Side-chain changes in a minibinder against a GatB/YqeY domain protein

A phenylalanine, set on a helix among mostly polar and charged neighbours, was the most distinctive residue of the site on the target, a bacterial GatB/YqeY domain-containing protein.

Target sequence: MSLKSQLQSDLTEAMKARDEVKVATLRLLKAATMKFEVSGKEKVEATDDDVLKILKKEVKQRQDSIEQFEAGNRHDLAEIERKQLAVLEGYLPTQMNADELKAIVQAIITGTGTKSPSDMGKVMGLAMKKVAGQADGSMVREMVQKALTAL

The 93-residue starting minibinder: GRERERERERDRDEREWEERDHRNEIKYLGARIAWLMQQFMKKRKKFKKKKGKLSEEERERERKQLESIRKQIKRFAEQFFIALEEFIEFMSQ

A model of the two together, with the target as the first chain:
Amino acid sequence: MSLKSQLQSDLTEAMKARDEVKVATLRLLKAATMKFEVSGKEKVEATDDDVLKILKKEVKQRQDSIEQFEAGNRHDLAEIERKQLAVLEGYLPTQMNADELKAIVQAIITGTGTKSPSDMGKVMGLAMKKVAGQADGSMVREMVQKALTAL
Amino acid sequence: GRERERERERDRDEREWEERDHRNEIKYLGARIAWLMQQFMKKRKKFKKKKGKLSEEERERERKQLESIRKQIKRFAEQFFIALEEFIEFMSQ
């Protein structure tokens, strides 16, 4: 079953359950996917990879709006965004745990012979390639920086 | 009979909930847009007032903040249009 088909099935179930937050979230994600499918010269069918890219964009946009609403003391609007964010995050691939990320970063440092924090960019580039989107970029950066300072 | 009447009653209840759900989505998107527009106007007014007292680095930071709010307004406006289209389609059924 494709991710797009899973999202439609989940939307149907959320409507039956009268889960207002999930319905609103999945309708917007479905609409974003449909907009992608008709955005070019010819209509295309979104792949799982396309849907994941759209999903990640929607996650970032909610994170940004939460920051703006919190800065303006609109905690009621921020809470709505947080609930929708939680629904979207449930569709992201299983994220790498800290032990897995630490092992990858250490292997890169060892394999490259890295001796200094000045190699941050090199290690970071290799680490981001190795994690393949299963770890947040800021988490990878923190782990790399921590590992380099421990040298 | 009674079974058909119960089924029609259930279908009506489901449509009434779905209609309200569409209306709530439009309402919440509208509230986000309205607040962001208010914040944009307030922040722009304050920036114009103190612009000459700010360093160039501070002015650029303020411009980026205004641009970020503008982009979020555009995002919610696009979603609002989609929600309106879906509501109209729902009501046409």

Helix 1 of the binder ran from the target's Met15, Arg18 and Arg27 to that phenylalanine, Phe69, and the nearby Leu77. Helix 2 lay against the target's Leu28, Gln61, Ser65 and Glu81. All structures and outcomes here came from computation, and none was measured by experiment. Each variant was made from, and compared with, the best design so far, called the template.

1. Phenylalanine in place of Trp35 and tyrosine in place of Phe76, checked together in silico, looked like an upgrade. The smaller ring at 35 kept the target's Phe69, Gly72 and Arg74 but let go of Leu77. Phe76 had rested against the target's Ser65, Phe69 and Glu81, whereas Tyr76 hydrogen-bonded to Ser65 and Glu81. A hydroxyl plausibly suited those polar neighbours, though this variant could not divide the credit. Both mutations were carried forward.

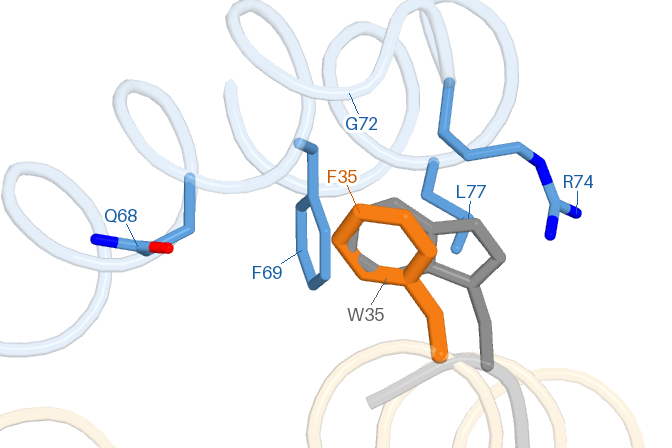
Phenylalanine (orange) in place of Trp35 (gray), with target residues including Phe69, Gly72 and Arg74 in blue. In every panel, a dashed line is a polar contact in that particular model; the description keeps to bonds found in a majority of the models.

2. With glutamine in place of His22, the binder was predicted to track the template closely. The histidine had lain against the target's Arg27, which the glutamine only grazed, so that contact seemed to be worth little. His22 stayed.

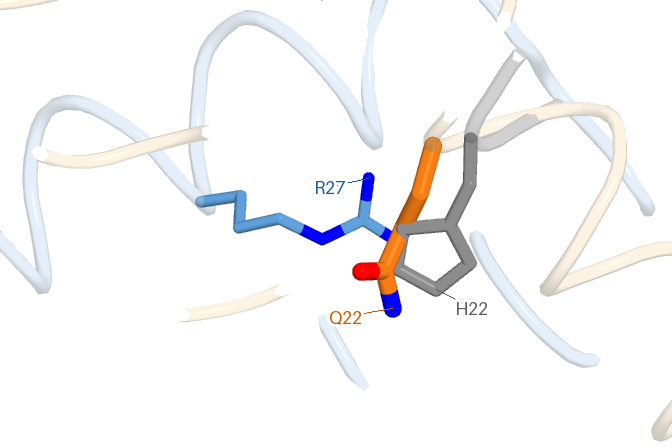
Glutamine in place of His22, beside the target's Arg27.

3. For modelled binding, serine in place of Asp13 with arginine in place of Glu14 was inconsequential. Position 13 gave up its salt bridge to the target's Arg18, while position 14 hardly reached that arginine with either side chain. An ion pair at the edge of an interface often adds little, because water competes for both charges. Neither mutation was kept.

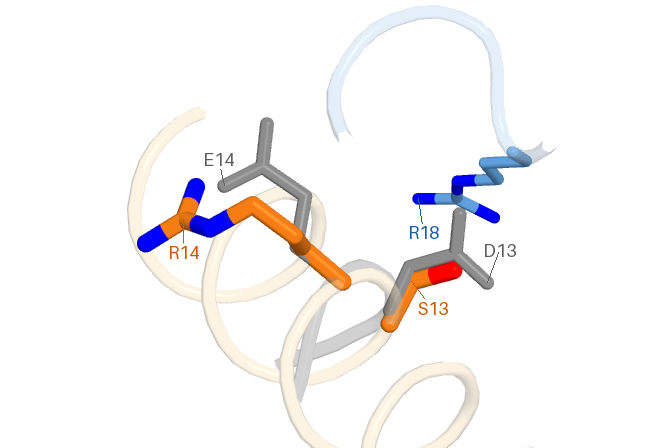
Serine in place of Asp13 and arginine in place of Glu14, near the target's Arg18.

4. Predicted binding with valine in place of Phe35 and arginine in place of Glu78 worsened. The valine met the target's Phe69, Arg74 and Leu77 but no longer Gly72. Glu78 had formed a salt bridge with the target's Lys35, and arginine put a positive charge beside that lysine instead. Repulsion, the loss of the aromatic ring or both could have been responsible, and the template stood.

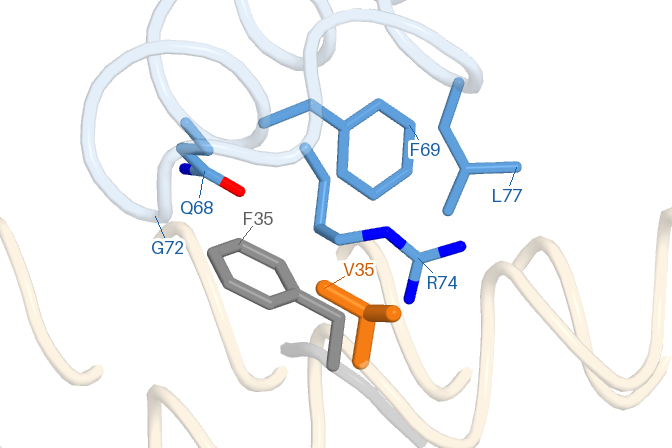
Valine in place of Phe35, with the target's Phe69, Gly72, Arg74 and Leu77.

5. According to the model, glutamine in place of Glu25 with leucine in place of Arg32 likely enhanced binding. Two salt bridges disappeared, from position 25 to the target's Arg27 and from 32 to its Glu81. Gln25 stayed against the target's Ala24, and Leu32 settled on its Phe69 and Leu77, natural partners for an aliphatic side chain. The binder's Tyr28 also gained contact with Leu77 and a hydrogen bond to Glu81, perhaps using room the arginine had vacated. Both mutations entered the template.

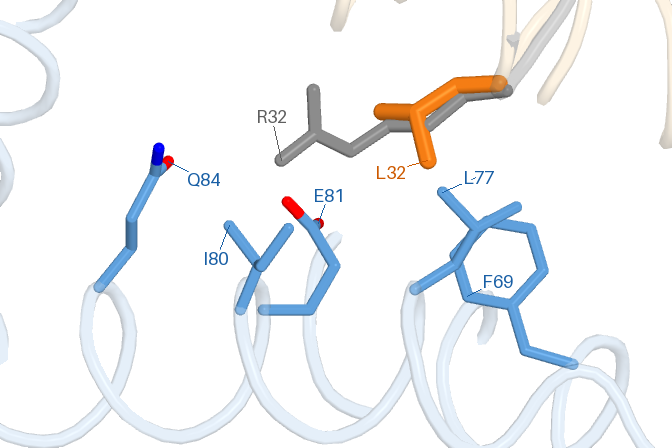
Leucine in place of Arg32, with the target's Phe69, Leu77 and Glu81.

6. Leucine in place of Glu86 looked like an upgrade in silico. The glutamate had only skirted the target's Arg27 and Ala31, whereas leucine packed against Arg27, whose long side chain offers nonpolar surface as well as charge. The binder's Gln25 gained a hydrogen bond to Arg27 and contact with the target's Leu28, and its Trp17 reached Met15, although its Ile82 left Ala31. Closer packing across this region was the likely benefit, and Leu86 was kept.

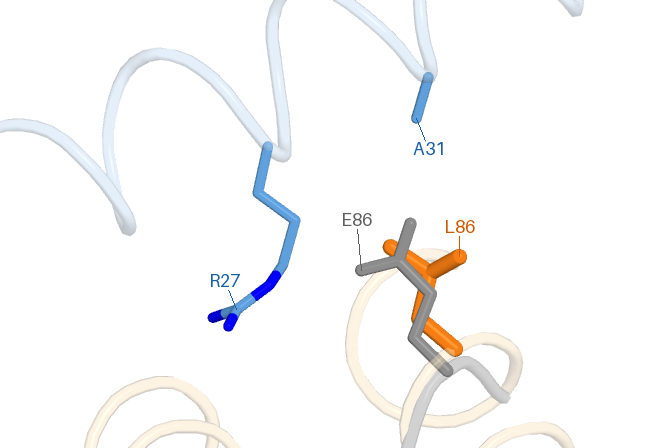
Leucine in place of Glu86, near the target's Arg27 and Ala31.

7. With threonine in place of Ala31, the binder was expected to outbind the template. Alanine had just brushed the target's Leu77, and threonine brushed both Leu77 and Arg74, while the binder's Gln72 came to rest on the target's Ser65. Such small differences did not really explain the gain. Thr31 was carried forward.

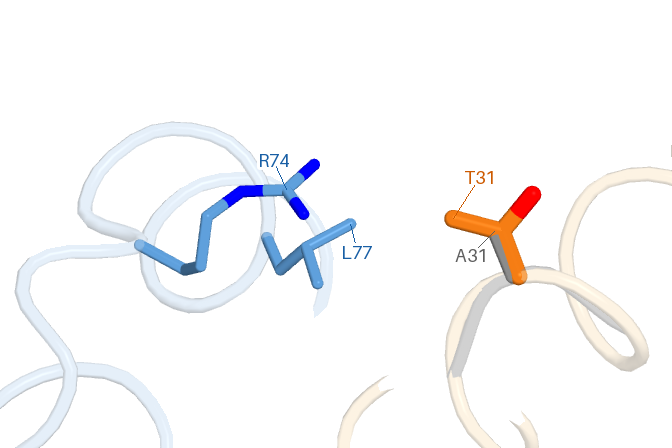
Threonine in place of Ala31, near the target's Arg74 and Leu77.

8. For computed binding, lysine in place of Asn24 with glycine in place of Ser68 made little difference. Neither original residue had a lasting contact with the target, nor did the glycine. Lys24 formed a salt bridge with the target's Glu20, which either added little or was offset by glycine's tendency to loosen a helix. The template was unchanged.

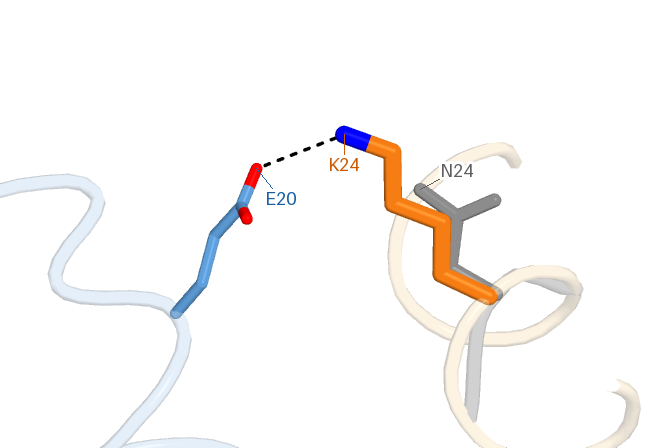
Lysine in place of Asn24, with the target's Glu20.

9. Binding with glutamate in place of Gln79 was predicted to worsen. The glutamine had lain on the target's Leu28 and hydrogen-bonded to its Glu58 and Gln61. Glutamate kept Leu28 and found a salt bridge to the target's Arg62, but lost both hydrogen bonds and brought a negative charge close to Glu58. The binder's Gln25 also lost its hydrogen bonds to Arg27 and the Ala24 backbone. A neutral amide, able to donate as well as accept, apparently suited this mixed-charge spot better, and Gln79 stayed.

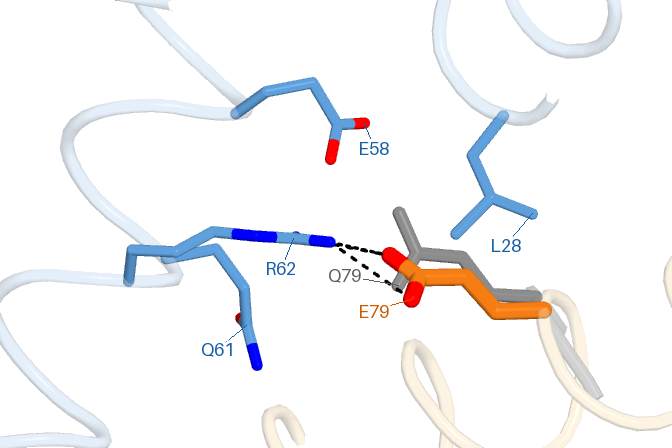
Glutamate in place of Gln79, among the target's Leu28, Glu58, Gln61 and Arg62.

10. From what the model said, glutamate in place of Gln39 likely had no effect on binding. A glancing contact with the target's Gly72 became an equally faint one with Gln68, so the position was probably too peripheral for the charge to matter. The mutation was not kept.

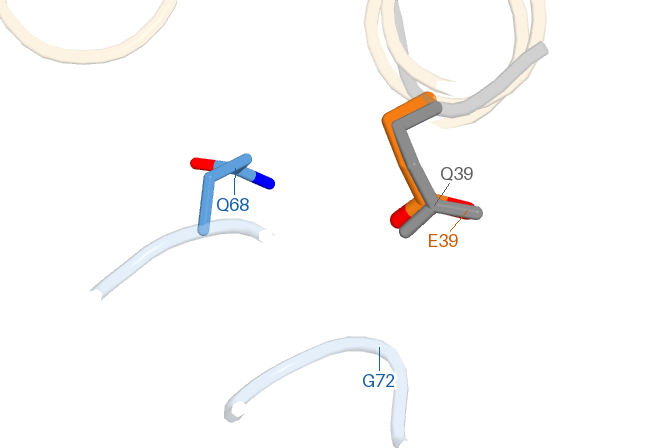
Glutamate in place of Gln39, near the target's Gln68 and Gly72.

11. Glycine in place of Ser68 and glutamate in place of Gln79, checked together in silico, looked like a large downgrade. Glu79 again sat close to the target's Glu58, despite bridging to Arg62 and this time holding a hydrogen bond to Gln61, and the binder's Gln25 again lost its hydrogen bonds. Position 68 remained out of contact. A more flexible helix may have compounded the charge conflict, but the contacts did not account for the steeper fall. Both mutations were dropped.

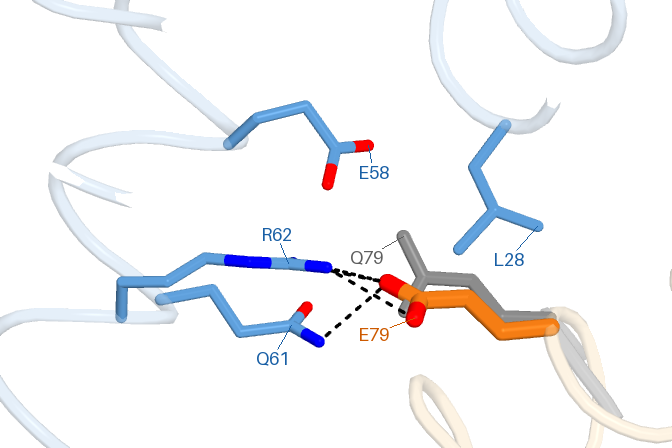
Glutamate in place of Gln79, with the target's Leu28, Glu58, Gln61 and Arg62.

12. With phenylalanine in place of Tyr76 and alanine in place of Ser92, the binder was expected to underperform the template. The ring at 76 still touched the target's Ser65, but lost contact with Gln61 and the hydrogen bonds to Ser65 and Glu81. Position 92 did not engage the target in either form, leaving the missing hydroxyl as the likelier cause. The template stood.

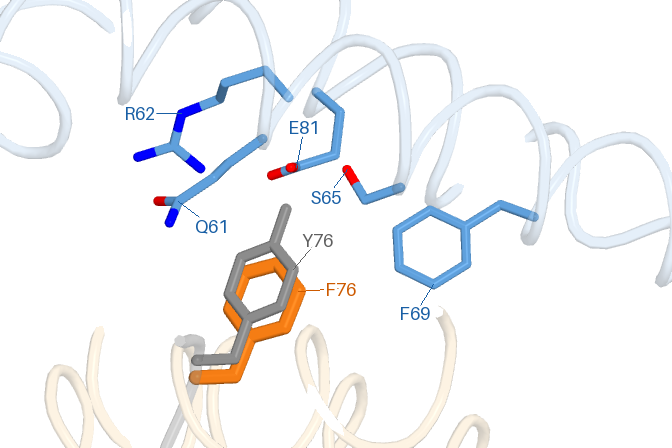
Phenylalanine in place of Tyr76, with the target's Gln61, Ser65 and Glu81.

13. For predicted binding, tryptophan in place of Leu32 with methionine in place of Leu36 was very harmful. Both touched more of the target than the leucines had: Trp32 added Ile80 and Glu81 to Phe69 and Leu77, and Met36 added Ser65 to Gln68 and Phe69. However, the binder's Tyr28 lost its contact with Leu77 and its hydrogen bond to Glu81. The bulky indole may have crowded it out, though methionine could have shared the blame. Both leucines stayed.

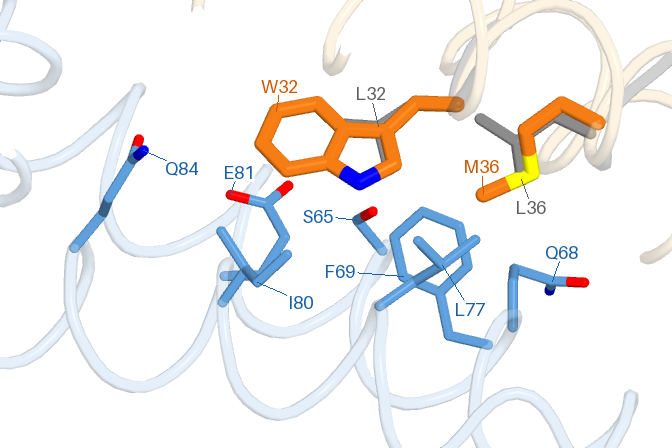
Tryptophan in place of Leu32 and methionine in place of Leu36, with the target's Gln68, Phe69, Leu77 and Glu81.

14. Modelled binding with phenylalanine in place of Tyr76, now alone, worsened sharply. The hydrogen bonds to the target's Ser65 and Glu81 vanished again, as did those made by the binder's Gln25. Since the two residues differ only by a hydroxyl, this variant isolated that group's value. Why the loss was milder alongside Ala92 was not clear. Tyr76 was retained.

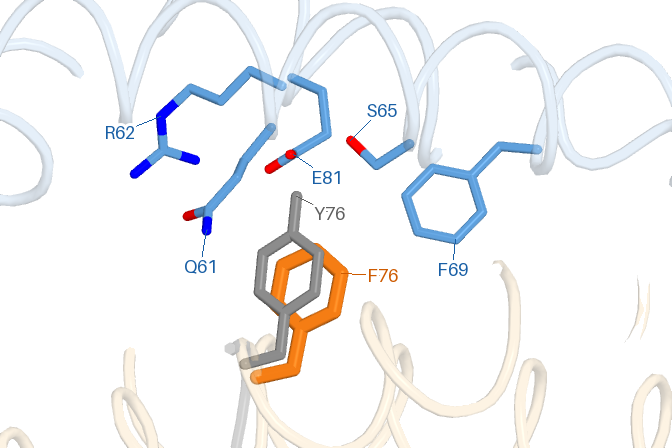
Phenylalanine in place of Tyr76, among the target's Gln61, Arg62, Ser65, Phe69 and Glu81.

15. According to the model, tryptophan in place of Glu18 likely diminished binding. The indole kept the glutamate's contact with the target's Met15 and added Val23, but the binder's Trp17 lost Met15 and its Asp13 lost the salt bridge to Arg18. That bridge had seemed dispensable earlier, so competition between the adjacent tryptophans was the more plausible cause. Glu18 stayed.

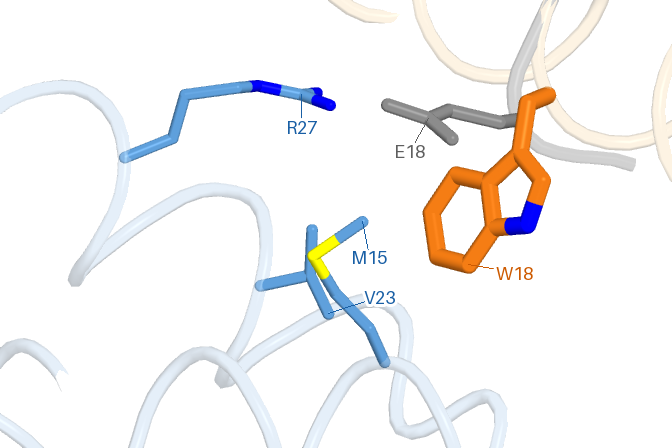
Tryptophan in place of Glu18, with the target's Met15, Val23 and Arg27.

The best design overall was variant 7, carrying Gln25, Thr31, Leu32, Phe35, Tyr76 and Leu86. It was predicted to bind far better than the starting design, and its interface was modelled with confidence.

Final sequence: GRERERERERDRDEREWEERDHRNQIKYLGTLIAFLMQQFMKKRKKFKKKKGKLSEEERERERKQLESIRKQIKRYAEQFFIALELFIEFMSQ

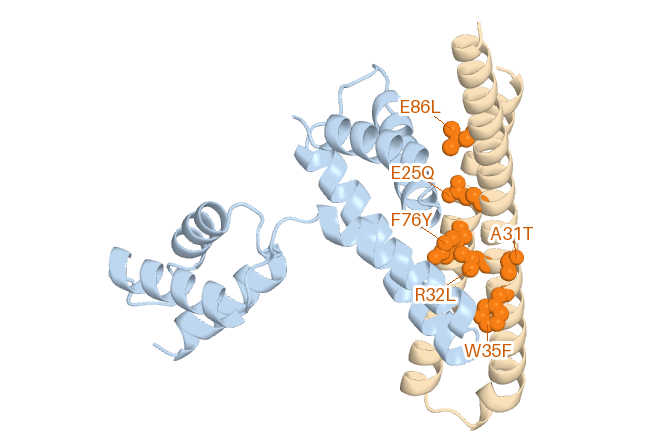
The final complex, with the target pale blue, the binder pale orange and side chains that differ from the start as orange spheres.

On helix 2, the predictions favored tyrosine at 76 to hydrogen-bond with the target's Ser65 and Glu81, a neutral amide at 79 for its Glu58 and Gln61, and leucine at 86 against its Arg27. On helix 1, they favored covering the target's Phe69 and Leu77 with nonpolar side chains, Leu32, Phe35 and Leu36, with the binder's Tyr28 reaching Glu81 and its Gln25 reaching Ala24 and Arg27, although none of these was tested singly. Threonine was preferred at 31 for unclear reasons. The predictions went against an acid at 79, loss of the hydroxyl at 76 and tryptophan at 18, as well as the pairs Trp32 with Met36 and Val35 with Arg78. Overall, they rewarded well-matched hydrogen bonds and uncrowded packing more than added salt bridges or bulk.